Side-chain replacements in a minibinder against a phasin family protein

The starting design was an 88-residue minibinder that laid two helices against a largely helical target, a phasin family protein from a Gammaproteobacteria bacterium. All structures and outcomes here were model predictions, and experiments might show something different.

Target sequence, possibly one domain of the protein: MNTMERQAALGREWFELNTGTLRRLAELQTEGVQKVFETNRTFAEKLPEVKDITSFMELQREYGEAMWNGFTEGMKANGEVLKEAVESAGELLRGAFATEEPKAPETTKKSAKPAAAKAAA

Starting binder sequence: NKKKKKKKKKKLKKLAKRDQKERKKAIKIALKILDKIEKILKKIGGVLPKLALVVVKNLKNQLKVIAKPLKAWFKKITKAIKKRDDND

Folding the sequences together gives this model.
């Protein structure tokens, strides 16, 4: 693989990482909203079953806690996706450095391929 | 004993209102922190800060989506308590 092909492959992988990560984050947003609606429905179904005043107070606390727990789970999921993206970006950068280092001397020896390609020769 | 029951119900409603206020405040503080992080990420620029901005936007949206139902729920609870008391 020559230098121009390697740069194109790296650019494609970077684009795929970015778009794949954005897609997953959009899915998490949808899942987060769905969780809020599910929690709201679950607790609305519980409300008619509660008969005494103290139980209404406990249901209110449970509702608020369920909503906040849903938020913290969403925060964790988003953080994990971002962490994986950072790790993948690091792997792409390490691959780019290994390619540019003398570990692939044949690409540098083969007449400085980037300059030759620019000369349209 | 209607008088004692009414006083207990009023105290419980006051505690419910305080809980609602505290949760609303927590959401507001969380949104303020996220706004500050968003400002910093916009100044940095680049691909990874842009992905982090999407995370911040997701979290802000979820907090906003929670805030309105949470307020409406407290109104439902308060109304339900009142209705049951009137029927007793």
């Amino acid at each position: 693989m020559n230098t121009m092909e390697r740069q194109a492959a790296l650019g494609r992988e970077w684009f795929e990482l970015n778009t794949g990560t954005l897609r997953r984050l959009a899915e998490l947003q949808t899942e987060g909203v769905q969780k809020v609606f599910e929690t709201n429905r679950t607790f609305a179904e519980k409300l008619p079953e509660v008969k005494d005043i103290t139980s209404f107070m406990e249901l209110q606390r449970e509702y608020g806690e369920a909503m906040w727990n849903g938020f913290t789970e969403g925060m964790k999921a988003n953080g994990e996706v971002l962490k994986e993206a950072v790790e993948s970006a690091g792997e792409l950068l390490r691959g780019a450095f290994a390619t540019e280092e003398p570990k692939a001397p044949e690409t540098t020896k083969k007449s400085a391929k980037p300059a030759a390609a620019k000369a349209a020769a | 004993n209607k008088k004692k029951k009414k006083k207990k119900k009023k105290k419980l409603k006051k505690l419910a209102k305080r809980d609602q206020k505290e949760r609303k405040k927590a959401i507001k503080i969380a949104l303020k922190i996220l706004d500050k992080i968003e400002k910093i990420l916009k100044k940095i620029g680049g691909v990874l800060p842009k992905l982090a901005l999407v995370v911040v936007k997701n979290l802000k949206n979820q907090l906003k989506v929670i805030a309105k139902p949470l307020k409406a729920w407290f109104k439902k609870i308060t109304k339900a308590i009142k209705k049951r008391d009137d029927n007793d």

The binder's first helix rested on target Ile53, Met57 and Gly64, with hydrogen bonds to Gln60 and the backbone of Arg61. Its second helix made most of the interface, running from target Leu22 and Leu82, past Phe71, to Tyr63, Phe43 and Phe56. Each variant was made from the best design so far, the incumbent, and compared with it.

1. A52Q replaced binder Ala52, a second-helix residue lying against target Leu82. Set against the incumbent, the variant was predicted to be a far weaker binder. It could not be placed reliably on the target, so its contacts were unknown. Glutamine may have been too long and polar for a spot where a methyl group met a leucine.

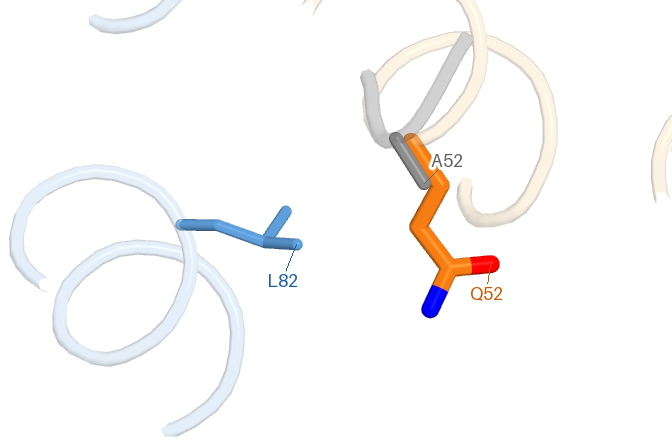
A52Q beside target Leu82, with the old side chain in gray, the new one in orange and target residues in blue. Here and below, any dashes link polar atoms that lie close in one sampled model; a bond that most other predictions lack is treated as absent in the text.

2. A16D changed binder Ala16, which touched target Met57 from the first helix. Carrying it, the modelled complex appeared far less stable than the incumbent. No dependable arrangement emerged. A plausible cause was the cost of stripping water from a carboxylate to press it against methionine, which offers no compensating charge.

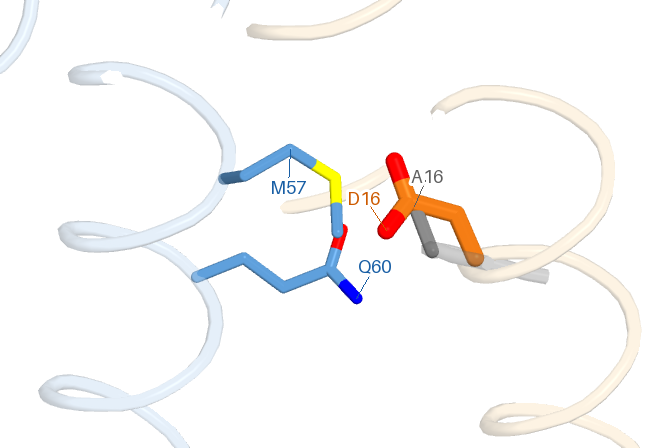
A16D, with the variant laid onto the earlier design's pose, near target Met57 and Gln60.

3. A26K lengthened binder Ala26, which had no consistent contact with the target. Essentially no effect on affinity was expected, and the replacement was not kept. The lysine reached target Trp68, while binder Pro69 lost its backbone hydrogen bond to target Tyr63. An added contact thus did not by itself make a better design.

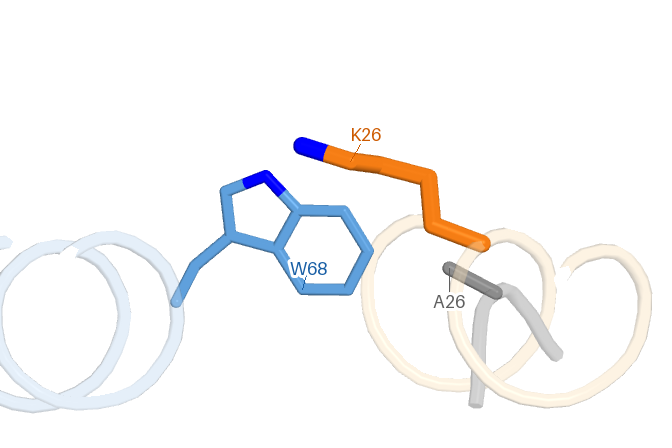
A26K beside target Trp68.

4. L51F put an aromatic ring in place of binder Leu51, which nestled against target Thr21 and Leu22. The variant was predicted to bind far more weakly than the incumbent. Its position on the target was uncertain. Phenylalanine is also hydrophobic, so the trouble probably lay in fitting a larger, rigid, flat side chain.

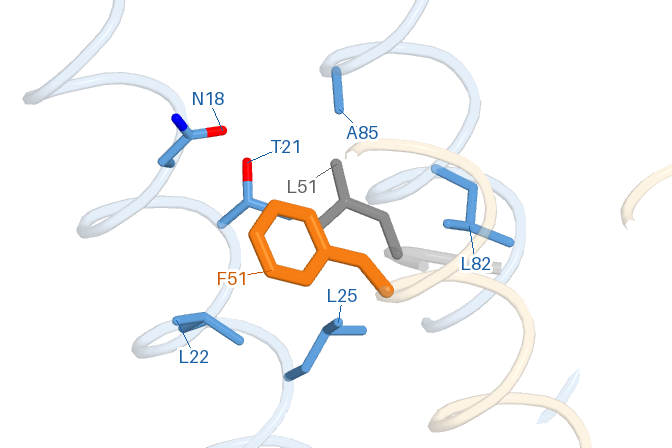
L51F among target Asn18, Thr21, Leu22, Leu25 and Leu82.

5. L12R exchanged binder Leu12, which lay across target Ile53 and Met57. With arginine there, the computed complex appeared much less stable than the incumbent. No trustworthy binding geometry was found. A bulky, charged group was presumably a poor substitute for leucine over these nonpolar side chains.

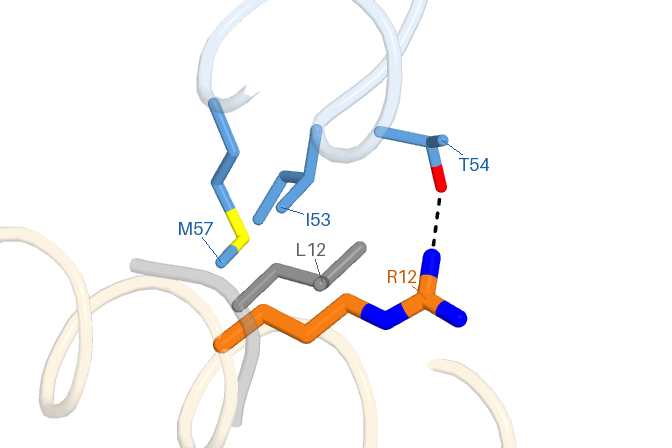
L12R near target Ile53, Thr54 and Met57.

6. P69Q replaced binder Pro69, within the second helix, whose backbone hydrogen-bonded to target Tyr63. The predicted effect on affinity was strongly beneficial, and the variant became the incumbent. Gln69 kept that bond, lay against target Val36 and Phe37, and hydrogen-bonded to target Asn40. Binder Leu15 also gained contact with target Met57, and binder Val65 with target Phe37. Glutamine likely helped by reaching surface that proline could not, and perhaps by restoring the backbone amide hydrogen that a regular helix uses.

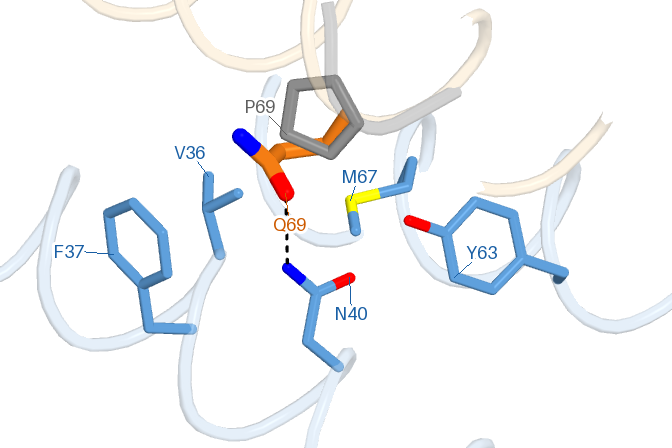
P69Q with target Val36, Phe37, Asn40 and Tyr63.

7. W73H shrank binder Trp73, which touched target Phe43, Leu47, Leu59 and Tyr63 and hydrogen-bonded to target Gln60. Compared with the incumbent, the variant was a weaker binder in the prediction. Histidine retained only target Tyr63, and binder Val65 and Gln69 parted from target Phe37. The smaller, more polar ring apparently covered too little of this broad hydrophobic patch.

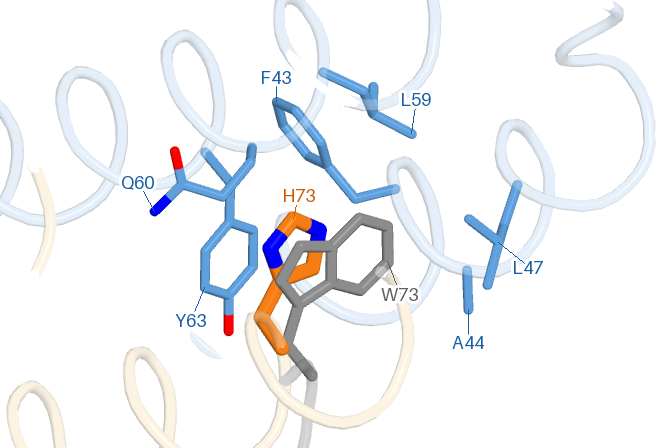
W73H facing target Phe43, Leu47, Leu59, Gln60 and Tyr63.

8. L59V and L63I came together. Both binder leucines contacted target Phe71, and binder Leu59 also met target Met75. Carrying the pair, the modelled complex appeared far less stable than the incumbent. The new residues kept the same partners, but binder Arg23 and Gln62 lost hydrogen bonds to the target backbone, and binder Leu15 left target Met57. Valine and isoleucine branch close to the backbone and may have disturbed the helix or its seating, though neither could be blamed individually.

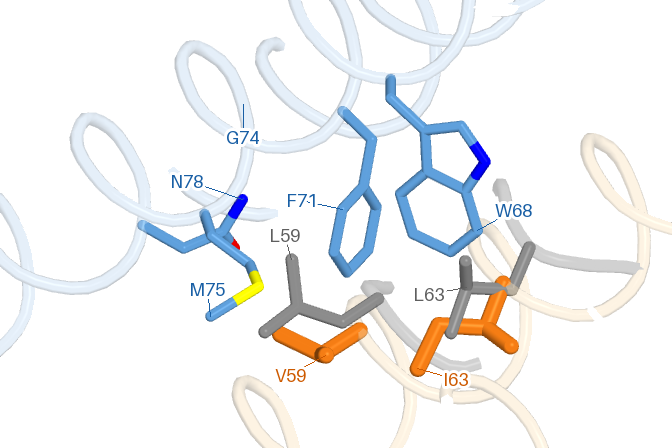
L59V and L63I near target Trp68, Phe71 and Met75.

9. L59F enlarged the same binder Leu59, next to target Phe71 and Met75. The expected effect on affinity was detrimental. The ring kept both partners and added target Asn78, yet binder Gln62 lost its hydrogen bond to the backbone of target Gly70, and binder Val65 left target Phe37. The extra bulk possibly nudged the neighbouring interface out of place.

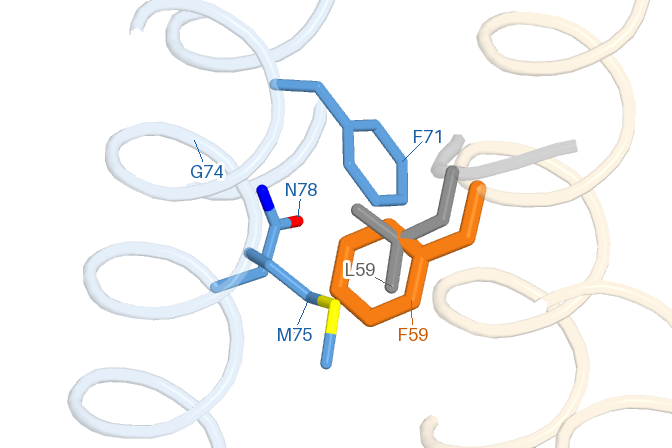
L59F with target Phe71, Gly74, Met75 and Asn78.

10. L51D introduced a negative charge where binder Leu51 met target Thr21 and Leu22. Against the incumbent, this variant was computed to be a far weaker binder. Aspartate still touched both residues, although nearby binder Val55 lost target Leu82. Keeping the same neighbours probably counted for little when a charge sat in mostly nonpolar surroundings.

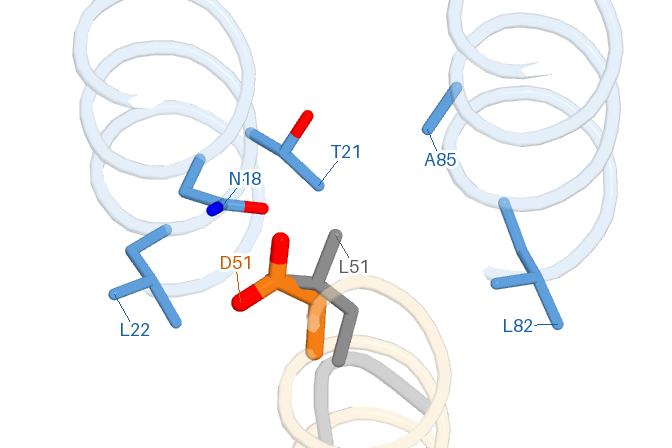
L51D among target Asn18, Thr21, Leu22 and Leu82.

11. L63G and W73N altered binder Leu63, which rested on target Phe71, and binder Trp73, which covered the patch around target Phe43 and Tyr63. With both, the predicted complex appeared much less stable than the incumbent. Glycine only grazed target Phe71, while asparagine kept target Phe43 and Tyr63 but gave up Leu47, Leu59 and Gln60. Lost hydrophobic surface and glycine's tendency to loosen helices could both have contributed, but their shares could not be separated.

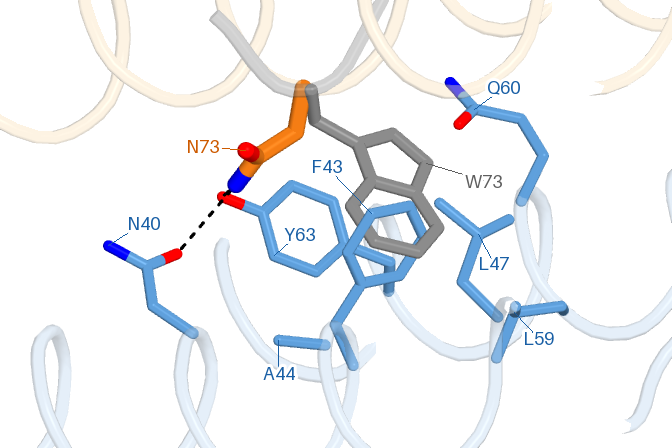
W73N facing target Phe43, Leu47, Leu59, Gln60 and Tyr63.

12. L12K placed lysine at binder Leu12, over target Ile53 and Met57. Its predicted effect on affinity was detrimental. Lysine kept both contacts and added a hydrogen bond to target Thr54, but binder Gln69 lost its links to target Phe37 and Tyr63. As with arginine, charge seemed to suit this site less than leucine did, though the slimmer lysine cost less.

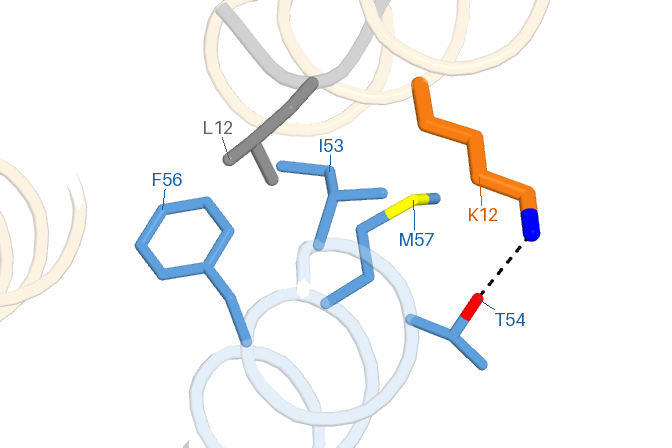
L12K near target Ile53, Thr54, Phe56 and Met57.

13. L51T shortened binder Leu51, the partner of target Thr21 and Leu22. The variant was modelled as a weaker binder than the incumbent. Threonine merely brushed target Asn18, Thr21, Leu25 and Leu82. Taken with the phenylalanine and aspartate variants, this suggested that the site needed both leucine's shape and its nonpolar character.

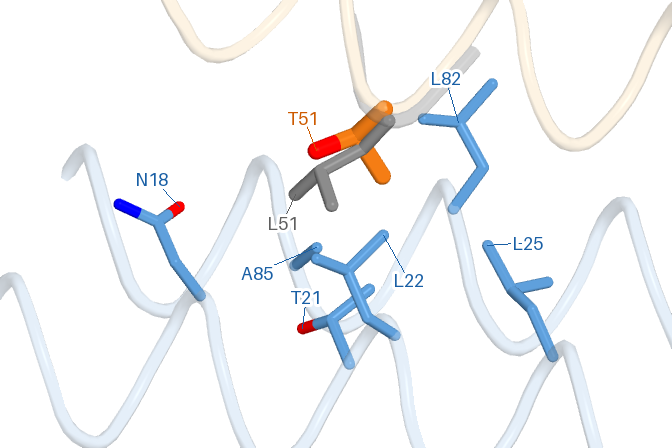
L51T among target Asn18, Thr21, Leu22, Leu25 and Leu82.

14. V55Q replaced binder Val55, which sat against target Leu25, Asn78 and Leu82. Carrying it, the computed complex appeared far less stable than the incumbent. Glutamine lost target Leu25, and hydrogen bonds disappeared between binder Asn58 and target Asn78 and between binder Gln62 and target Gly70. A long polar side chain may have crowded a place where the helices approached closely.

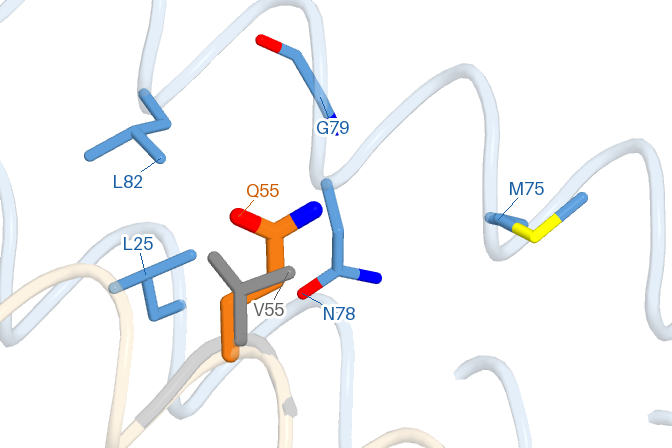
V55Q with target Leu25, Met75, Asn78 and Leu82.

15. L48G removed the side chain of binder Leu48, which touched target Val86 and Ala89. No appreciable effect on affinity was expected, and the incumbent stayed. Glycine made no lasting contact and binder Ala52 lost target Leu82, while binder Gln69 gained packing against target Asn40. The leucine's contacts, near one end of the interface, apparently contributed little.

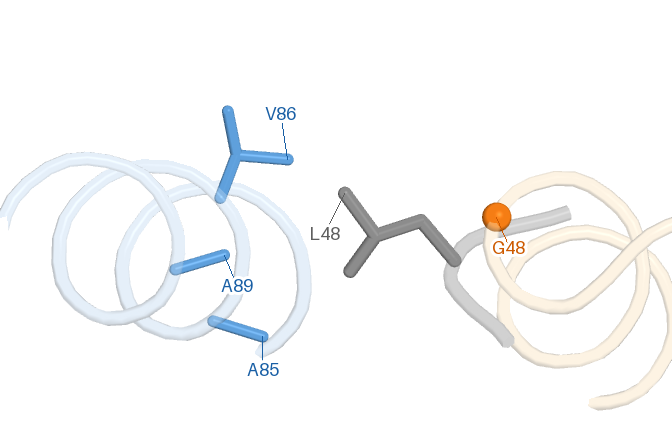
L48G near target Ala85, Val86 and Ala89.

16. V55A trimmed binder Val55 where it met target Leu25, Asn78 and Leu82. Set against the incumbent, the variant was predicted to be a stronger binder, and it was carried forward with P69Q. Alanine kept target Asn78 and Leu82. Binder Leu59 now reached target Gly74 and binder Gln62 hydrogen-bonded to the backbone of target Gly32, although binder Leu12 lost target Met57. A small, helix-favoring residue may have let the chains settle closer, consistent with glutamine's poor showing here.

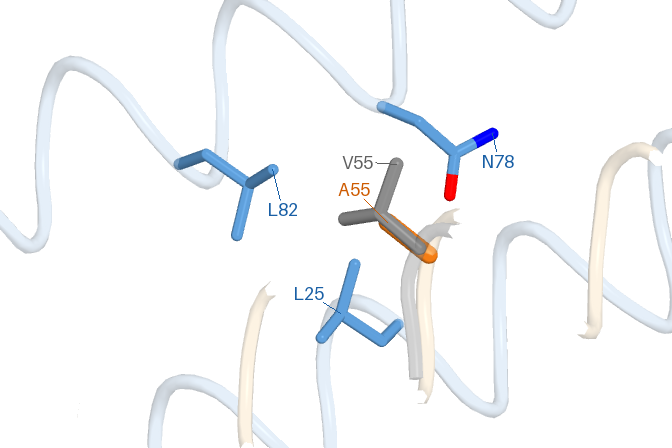
V55A with target Leu25, Asn78 and Leu82.

17. W73Y and F74Y changed adjacent binder aromatics. Trp73 contacted target Phe43, Leu47, Leu59, Gln60 and Tyr63, whereas Phe74 scarcely reached target Gln60. With both tyrosines, the modelled complex appeared more stable than the incumbent and succeeded it. Binder Tyr73 kept target Phe43, Leu59 and Tyr63 and hydrogen-bonded to the Phe43 backbone, while binder Tyr74 settled against target Gln60. Binder Lys9 and Lys13 also gained target Ile53. The pair plausibly preserved aromatic coverage while improving the polar fit, but neither replacement was tested alone.

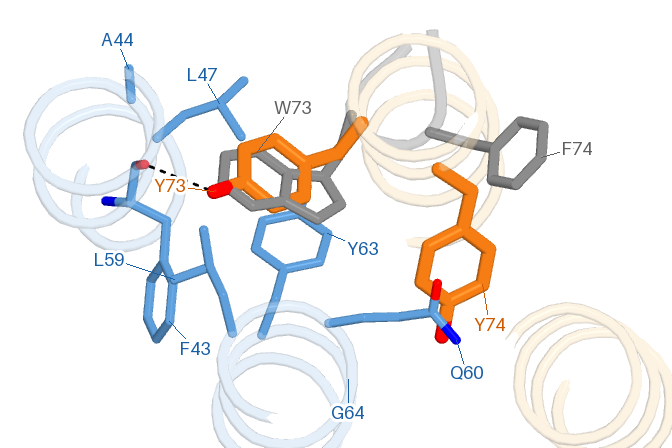
W73Y and F74Y facing target Phe43, Leu47, Leu59, Gln60 and Tyr63.

18. L15I and I37V altered binder Leu15, which touched target Met57, and binder Ile37, which had no regular target partner. Their joint effect on predicted affinity was detrimental. Ile15 still met target Met57, and Val37 stayed out of contact. Binder Gln20 lost a hydrogen bond to target Gln60, and binder Leu12 and Lys13 shed contacts, while binder Arg23 gained a bond to the backbone of target Arg61. The first helix may have shifted, but the contacts did not reveal which replacement was responsible.

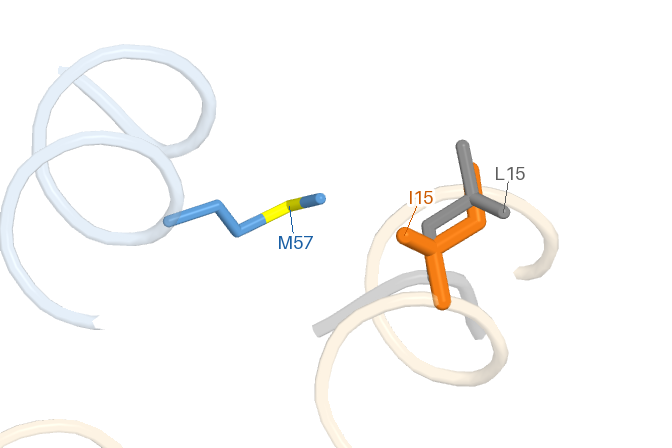
L15I beside target Met57.

19. R23L replaced binder Arg23, which lay over target Gly64. The variant was predicted to be a far weaker binder than the incumbent. Leucine only skimmed target Gly64 and Trp68, and hydrogen bonds were lost from binder Asp19 to target Gln60 and from binder Gln62 to target Gly32. Arginine's length probably let it span a gap that leucine could not.

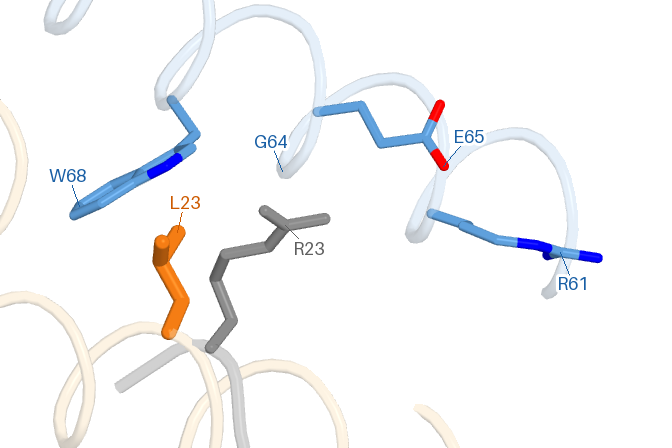
R23L near target Arg61, Gly64, Glu65 and Trp68.

The best design overall was variant 17, which carried V55A, P69Q, W73Y and F74Y. It was predicted to bind far better than the starting design, and its interface was modelled with confidence.

Final binder sequence: NKKKKKKKKKKLKKLAKRDQKERKKAIKIALKILDKIEKILKKIGGVLPKLALVAVKNLKNQLKVIAKQLKAYYKKITKAIKKRDDND

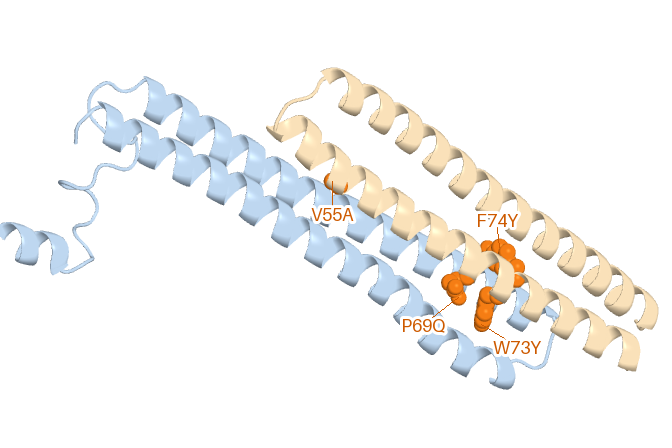
The whole final complex, with the target in pale blue, the binder in pale orange and the side chains that differ from the start as orange spheres.

Against this target, the predictions favored a second helix with side chains sized to each stretch of the surface. Small residues suited binder positions 52 and 55, where alanines faced target Leu82. Leucine did best at binder position 51, against target Thr21 and Leu22, and at 59 and 63, around target Phe71, although 63 was changed only alongside other positions. Glutamine at binder position 69 gave the largest predicted gain, combining packing on target Val36 and Phe37 with a hydrogen bond to target Asn40. Binder position 73 called for a large aromatic ring over target Phe43 and Tyr63, best supplied by tyrosine together with another at 74. On the first helix, the predictions favored binder Leu12 and Ala16 at the patch formed by target Ile53 and Met57, and the long Arg23 over target Gly64.

The predictions disfavored charge at binder positions 12, 16 and 51, glutamine at 52 and 55, phenylalanine at 51 and 59, small polar side chains at 51 and 73, and leucine at 23. Positions 26 and 48 each tolerated the replacement tried. A new local contact was not enough on its own, and the fit along the rest of the interface appeared to matter too.